# A nanobody at the helical glutamate of TALC_00141

A glutamate on a helix marks this site on the archaeal UPF0235 protein TALC_00141, and the nanobody's CDR2 loop lies against it. Nothing here is measured: the structures are computed, and each edit's effect is inferred from how the predicted interface is rated.

Target: MELADVSRRKDGAVEVDVLVSPKASRSGIGGIDEWRKRLIVKVRAPPVEGKANKEVADVFSEVTGCRAAVTSGMTSHQKTVTITGDPDDICARLQKTL

Starting nanobody: QVQLQESGGGLVQTGGSLRLSCKASGRTSDIVITAWSRQAPGKQREFVASIGGLLGITYYSGSVKGRFTVSRDNAKETVYLQMNDLKPEDSAVYYCAAMVRDPYDPGGNSKIYWGRGTQVTVSS

Predicted structure:
């Protein structure tokens, strides 16, 4: 399963379907959950919606160098993150984490 | 909101070194990425280097990689740019920018704040 299976290119953005793994010892991208078809993101935050959403967005912003935000699934472990920028650059940087 | 103050610019000879500082004040705990950009007269502003606040990931432009190092001192709320082996083409106004997370946005949206810049002039 590839990055393209869990993401969508848009004009000036990439949307990524993620599965949040809360209360992790380290933040970061943890690979692809092939059964749920989502990119695993580990966060140290507890599953309190505001804290986890902030940390999820921060992980993607650091990895890509772009503005990122949770745009769907604000209260769910299954979220969509939107990353604003050049889709080619964003996907290339995300691919390096896999 | 966040305010950024650059310092450390000046005149230096080719091959010399400078260290720029970007001191942040305000809601500094919400800074996700701090970046350095530069603009020479008549040119577009270009990315130089960046460092993340959560994971510590660094990025460098090809023109400065190997010569410049970006680092953080969290206690001082300061990001540094160590510039070694400076060349005349490095002459520019250097700007600090911060990507800041809005803590009141449930989606985690962010804004970019810019400093006023510091002049670096490299003489031959």

Numbering is sequential along each chain, not by an antibody scheme. The glutamate is the target's Glu62, which accepts hydrogen bonds from the CDR2 backbone. CDR1 rests on the same helix, while CDR3 reaches from the target's Asn53 across to the strand carrying Val70. Each variant is made from, and compared with, the best design so far, called the parent sequence.

## The loop backbones and the CDR3 edge

The first variant combines L54P and G107P. In CDR2, Leu54 packs against the target's Ser27 and Asp58 and gives a backbone hydrogen bond to Glu62; in CDR3, Gly107 pairs backbone to backbone with the target's Val70. The modelled interaction gets much weaker, and no reliable pose emerges. Proline has no amide hydrogen to donate and restricts the backbone, so either edit could be responsible.

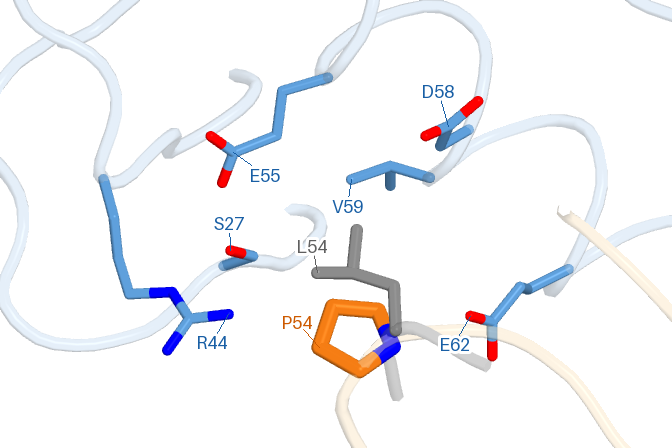
L54P laid onto the parent's pose, with the old side chain gray, the new one orange, and target residues including Ser27, Asp58 and Glu62 blue. These views use one predicted model apiece and draw its polar contacts as dashes; the discussion ignores those that don't recur across predictions.

G52N and G56A replace two CDR2 glycines, of which Gly52 grazes the target's Glu62 and Gly56 bonds to it through the backbone. The pair greatly weakens the modelled interaction. The complex cannot be placed with confidence, perhaps because the loop needs glycine's small size or flexibility at one or both positions.

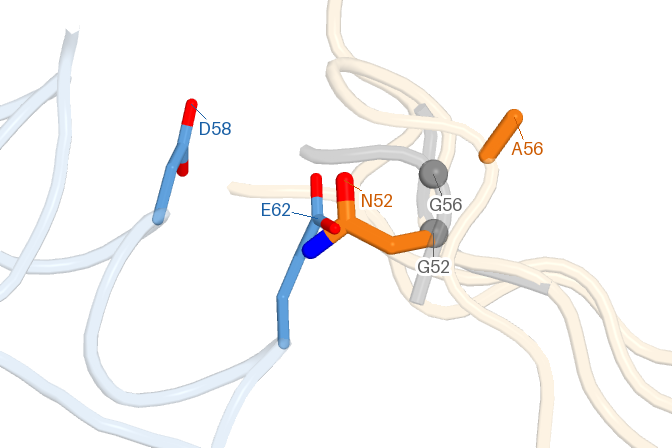
G52N and G56A laid onto the parent's pose, beside target Asp58 and Glu62.

N109S shortens a CDR3 residue that only brushes the target's Arg67 and Ala69. The modelled interaction holds about steady, and the parent sequence stays. Serine is just as peripheral, skimming the target's Ala68 and Ala69, which probably explains the tolerance.

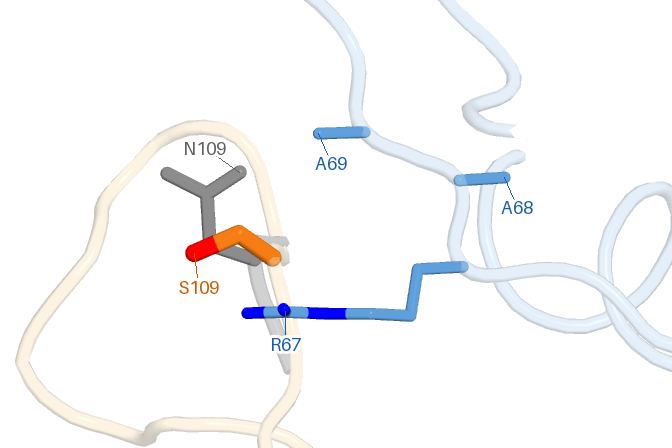
N109S near target Arg67, Ala68 and Ala69.

## CDR2 side chains along the helix

I57D changes a CDR2 isoleucine packed against the target's Glu62 and Val63. The modelled interaction becomes far weaker, with no dependable pose. Aspartate likely costs twice, removing nonpolar packing and bringing a negative charge next to the glutamate.

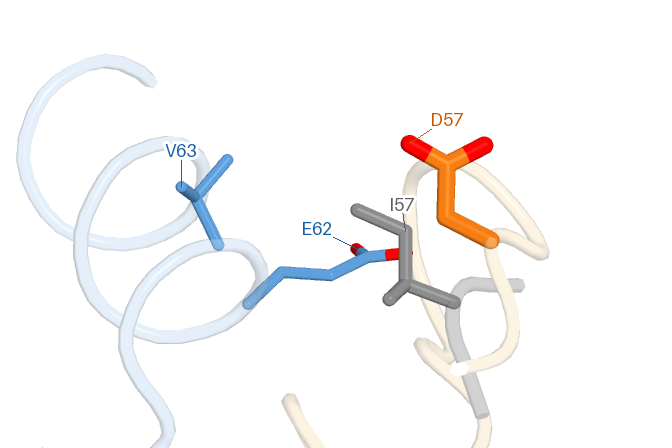
I57D beside target Glu62 and Val63.

L55Y puts an aromatic ring in CDR2, where Leu55 rests on the target's Ser27 and Glu62 and makes a backbone bond to the latter. There is no real change in the modelled interaction, so the edit is not kept. Tyrosine retains the Glu62 contacts and hydrogen-bonds to both the side chain and backbone of Ser27. Neighboring Leu54 and Ile57 lose some packing, which may offset the gain.

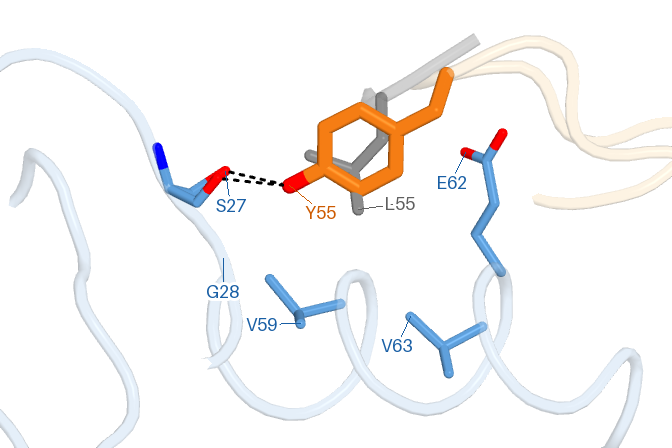
L55Y among target Ser27, Gly28 and Glu62.

L55I alters the same leucine, together with M99Q in CDR3, where methionine lies on the target's Cys66 and Arg67. This time the modelled interaction weakens sharply, leaving no trustworthy pose. Branching near the CDR2 backbone or a polar amide in methionine's place could each be the cause.

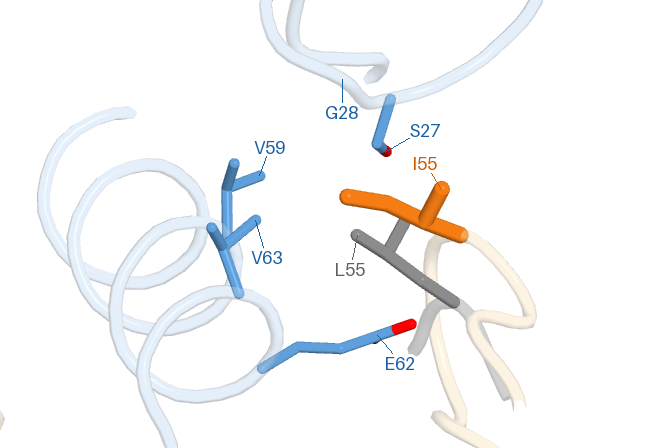
L55I near target Ser27, Glu62 and Val63.

L54I swaps the CDR2 leucine that touches the target's Ser27, Asp58 and Glu62 for its isomer. The result is a weaker modelled interaction and an uncertain pose. Since size and hydrophobicity hardly change, shape is the likely issue: isoleucine branches right beside a backbone that bonds to the glutamate.

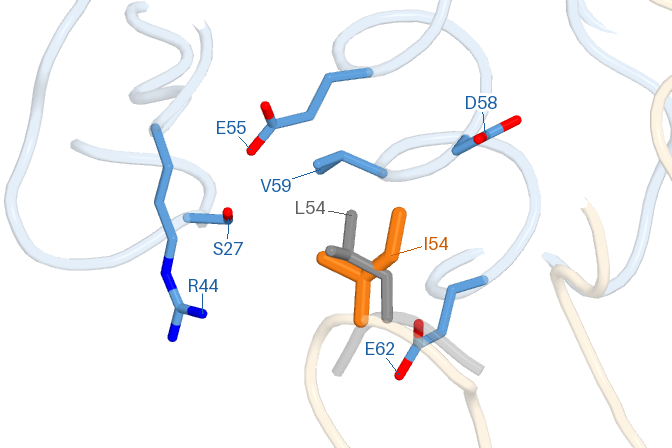
L54I with target Ser27, Asp58 and Glu62.

## The rim formed by CDR1 and CDR3

P106D and K111P both fall in CDR3. Pro106 makes a backbone hydrogen bond to the target's Asn53, while Lys111 has no consistent contact. The modelled interaction gets weaker, and the pose is no longer well defined. The new charge or the relocated proline may disturb the loop, but the two cannot be separated.

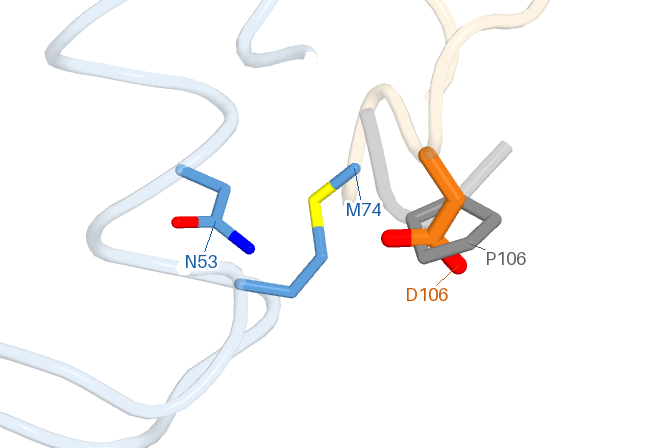
P106D laid onto the parent's pose, near target Asn53 and Met74.

In CDR1, S29F and D30Q replace residues that lightly touch the target's Lys54. Together they weaken the modelled interaction. Neither new residue keeps a steady contact, although the nanobody's Ser110 gains a backbone bond to the target's Arg67. Losing an acid near the lysine might matter, but such slight contacts explain little.

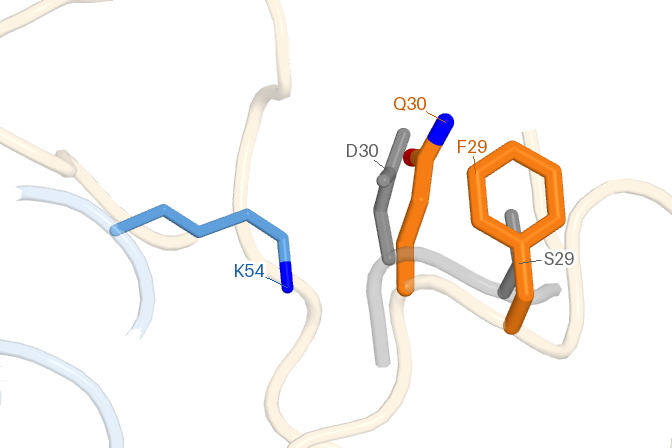
S29F and D30Q near target Lys54.

P106S changes only the CDR3 proline whose backbone bonds to the target's Asn53. The modelled interaction is essentially unchanged, and the parent sequence stands. Serine keeps that bond, suggesting that the proline ring itself is dispensable.

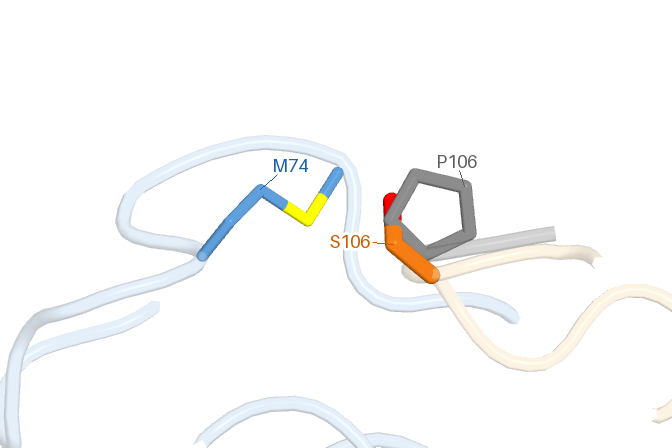
P106S near target Met74.

## Around the Glu62 carboxylate

L55R and I57T make two CDR2 positions polar. Leu55 has been packing on the target's Ser27 and Glu62, and Ile57 on Glu62 and Val63. The modelled interaction gets stronger, and this variant becomes the parent sequence.

Thr57 now hydrogen-bonds to Glu62 through both its hydroxyl and its backbone. Arg55 keeps the Glu62 contacts and bonds to the backbone of Ser27, though it sits near the like charge of the target's Arg26. The nanobody's Leu54 shifts its packing from Ser27 and Asp58 onto Glu62. Fuller hydrogen bonding around the carboxylate is a plausible reason for the gain, but neither edit is tested alone.

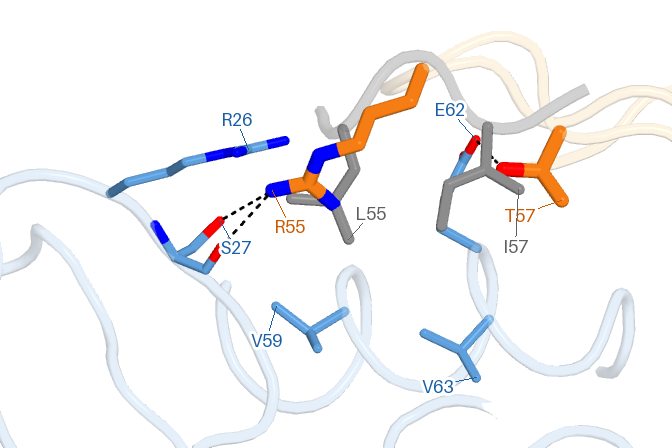
L55R and I57T with target Arg26, Ser27, Glu62 and Val63.

T57A and Y59S trim two CDR2 side chains. Thr57 bonds to the target's Glu62, while Tyr59 bonds to the backbone of the target's Val63 and covers Val63, Thr64, Gly65 and Arg93. A much weaker modelled interaction follows, without a credible pose. Alanine lacks the hydroxyl and serine cannot match the ring's reach, so both losses may contribute.

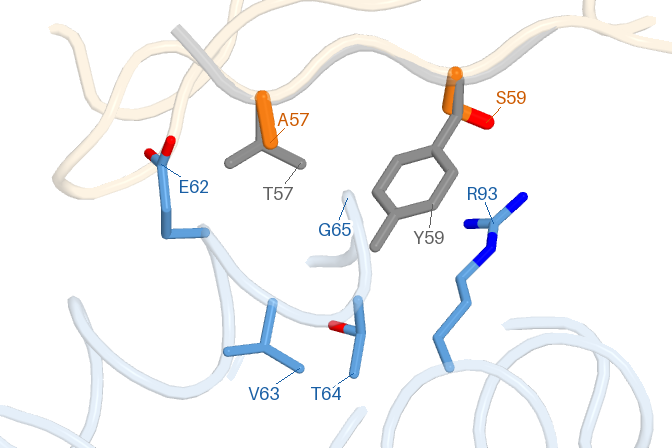
T57A and Y59S laid onto the parent's pose, beside target Glu62, Val63, Thr64, Gly65 and Arg93.

G53S adds a small side chain to a CDR2 glycine that, in the current parent, only grazes the target's Glu62. The edit strengthens the modelled interaction and joins the parent sequence. Ser53 makes a backbone hydrogen bond to Glu62, as the glycine did in the starting design, while the nanobody's Pro103 loses one to the target's Lys54. Because the bond comes from the main chain, serine probably helps by steadying the loop.

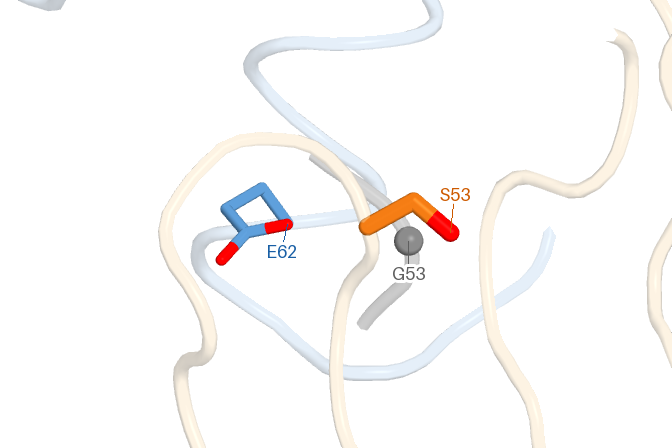
G53S beside target Glu62.

L54I returns in this new setting, where Leu54 packs on the target's Glu62 and bonds to it through the backbone. Again the modelled interaction is weaker. Isoleucine keeps both contacts and adds packing on the target's Asp58, while the nanobody's Ile33 loses touch with the target's Cys66. The contacts give no clear explanation, but both backgrounds favor leucine's shape.

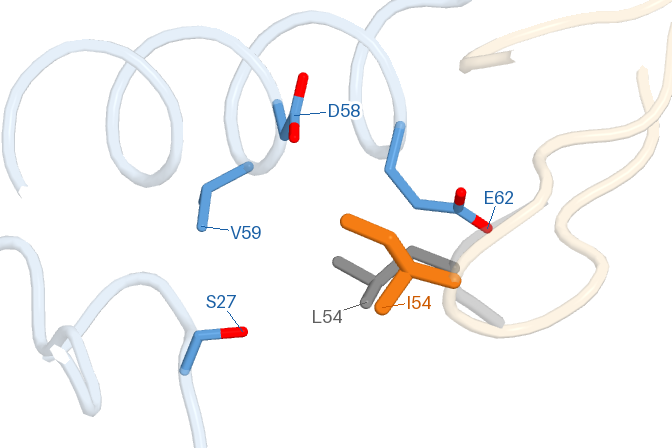
L54I among target Ser27, Asp58, Val59 and Glu62.

R55L restores the original CDR2 leucine, and K111P accompanies it in CDR3. Arg55 bonds to the target's Glu62 and the Ser27 backbone; Lys111 has no steady partner. The modelled interaction becomes much weaker. Leucine keeps the Glu62 bond but merely packs on Ser27, Leu54 slips back to its earlier packing, and Pro111 skims the target's Arg67. Arginine may be helping to position CDR2, but K111P also appeared in an earlier weakened variant and could be the cause.

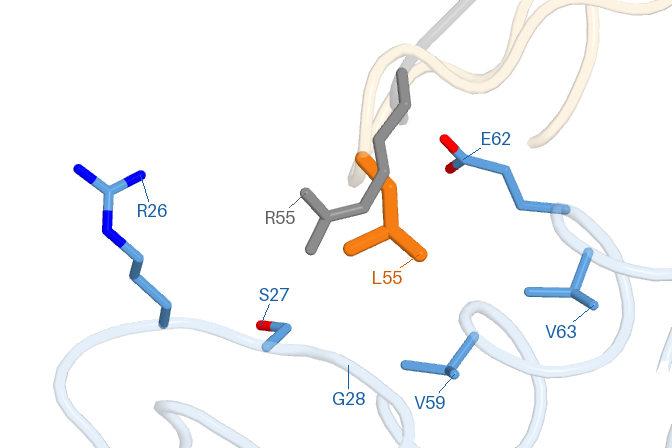
R55L near target Arg26, Ser27 and Glu62.

## Contacts of all three loops with the helix

M99W and R101K alter CDR3, where Met99 lies on the target's Cys66 and Arg67, and Arg101 forms a salt bridge with the target's Asp58 while packing on Lys54. The modelled interaction weakens greatly, and no convincing pose remains. Tryptophan may be too bulky, or lysine may fail to reproduce arginine's hydrogen-bond geometry despite its charge.

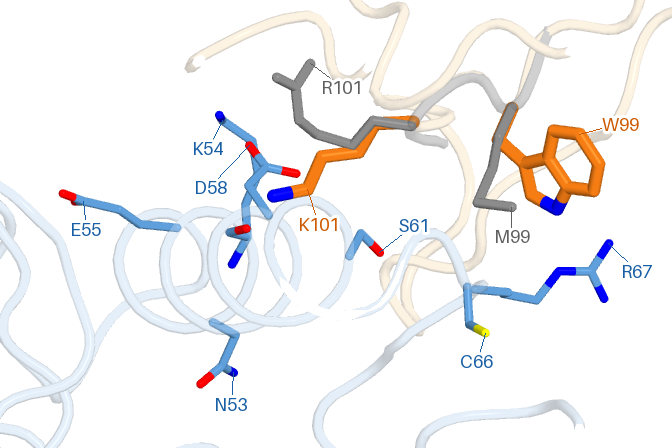
M99W and R101K laid onto the parent's pose, with target Lys54, Asp58, Cys66 and Arg67.

I33P changes the CDR1 residue that sits on the target's Ser61, Gly65 and Cys66, at the end of the helix. The modelled interaction is far weaker, with the pose unresolved. Proline probably gives up that packing and distorts the nanobody's backbone as well.

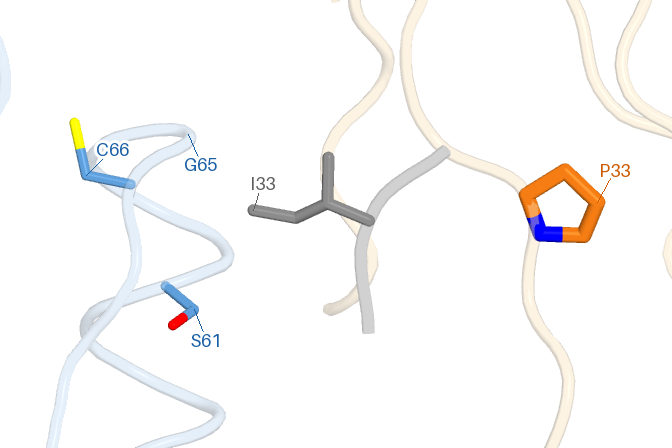
I33P laid onto the parent's pose, against target Ser61, Gly65 and Cys66.

G52R places a positive charge at the CDR2 glycine that grazes the target's Glu62. It leaves the modelled interaction much weaker and the pose in doubt. Although the charges are complementary, there is probably too little room, which would also fit the earlier result with asparagine here.

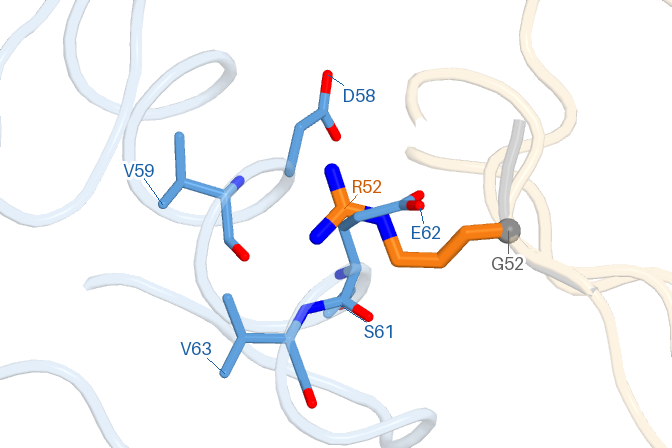
G52R laid onto the parent's pose, near target Asp58, Ser61 and Glu62.

R55H and T57R move the arginine along CDR2. Arg55 bonds to the target's Ser27 backbone and Glu62, and Thr57 holds Glu62 through its backbone and hydroxyl. The modelled interaction gets much weaker. His55 still bonds to both target residues, but Arg57 only packs on Glu62 and Val63, with no hydrogen bond or salt bridge. Losing threonine's bonds is the likelier cause, though histidine may contribute.

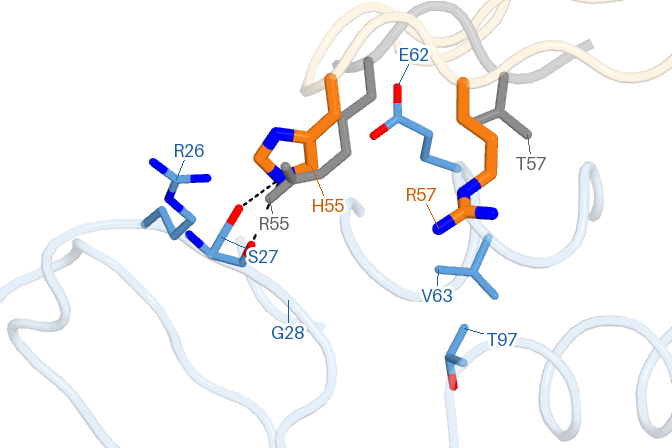
R55H and T57R with target Arg26, Ser27, Glu62 and Val63.

## What the site favors

The best design carries G53S, L55R and I57T. Its modelled interaction is much stronger than that of the starting nanobody, and the predicted interface is moderately confident.

Final nanobody: QVQLQESGGGLVQTGGSLRLSCKASGRTSDIVITAWSRQAPGKQREFVASIGSLRGTTYYSGSVKGRFTVSRDNAKETVYLQMNDLKPEDSAVYYCAAMVRDPYDPGGNSKIYWGRGTQVTVSS

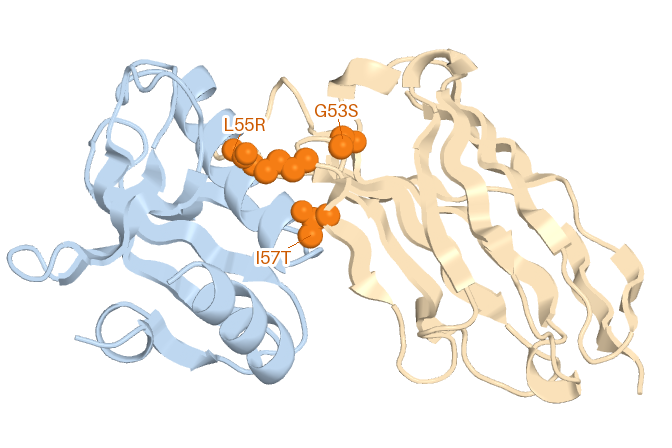
The final complex, with the target pale blue, the nanobody pale orange, and the side chains that differ from the start as orange spheres.

Above all, the predictions favor a CDR2 that surrounds the target's Glu62 with backbone hydrogen bonds from positions 53 through 57. They prefer serine at 53, leucine over isoleucine at 54, and long, polar Arg55 paired with small, hydroxyl-bearing Thr57. Position 52 appears to need glycine, and Gly56 is safest left alone.

Around that core, the favored design keeps the nanobody's Ile33, Tyr59 and Met99 packed on the helix end and following loop, Arg101 paired with the target's Asp58, and Gly107 bonded to the target's Val70. Of these, only Ile33 is tested alone. Nanobody positions 106 and 109 accept serine without predicted gain.

The predictions argue against an acid at 57, bulk at 52, and proline at 33 or, less certainly, elsewhere in the contacting loops. Positive charge near the glutamate is not enough: what seems to count is a loop shaped to point its hydrogen-bond donors at the carboxylate.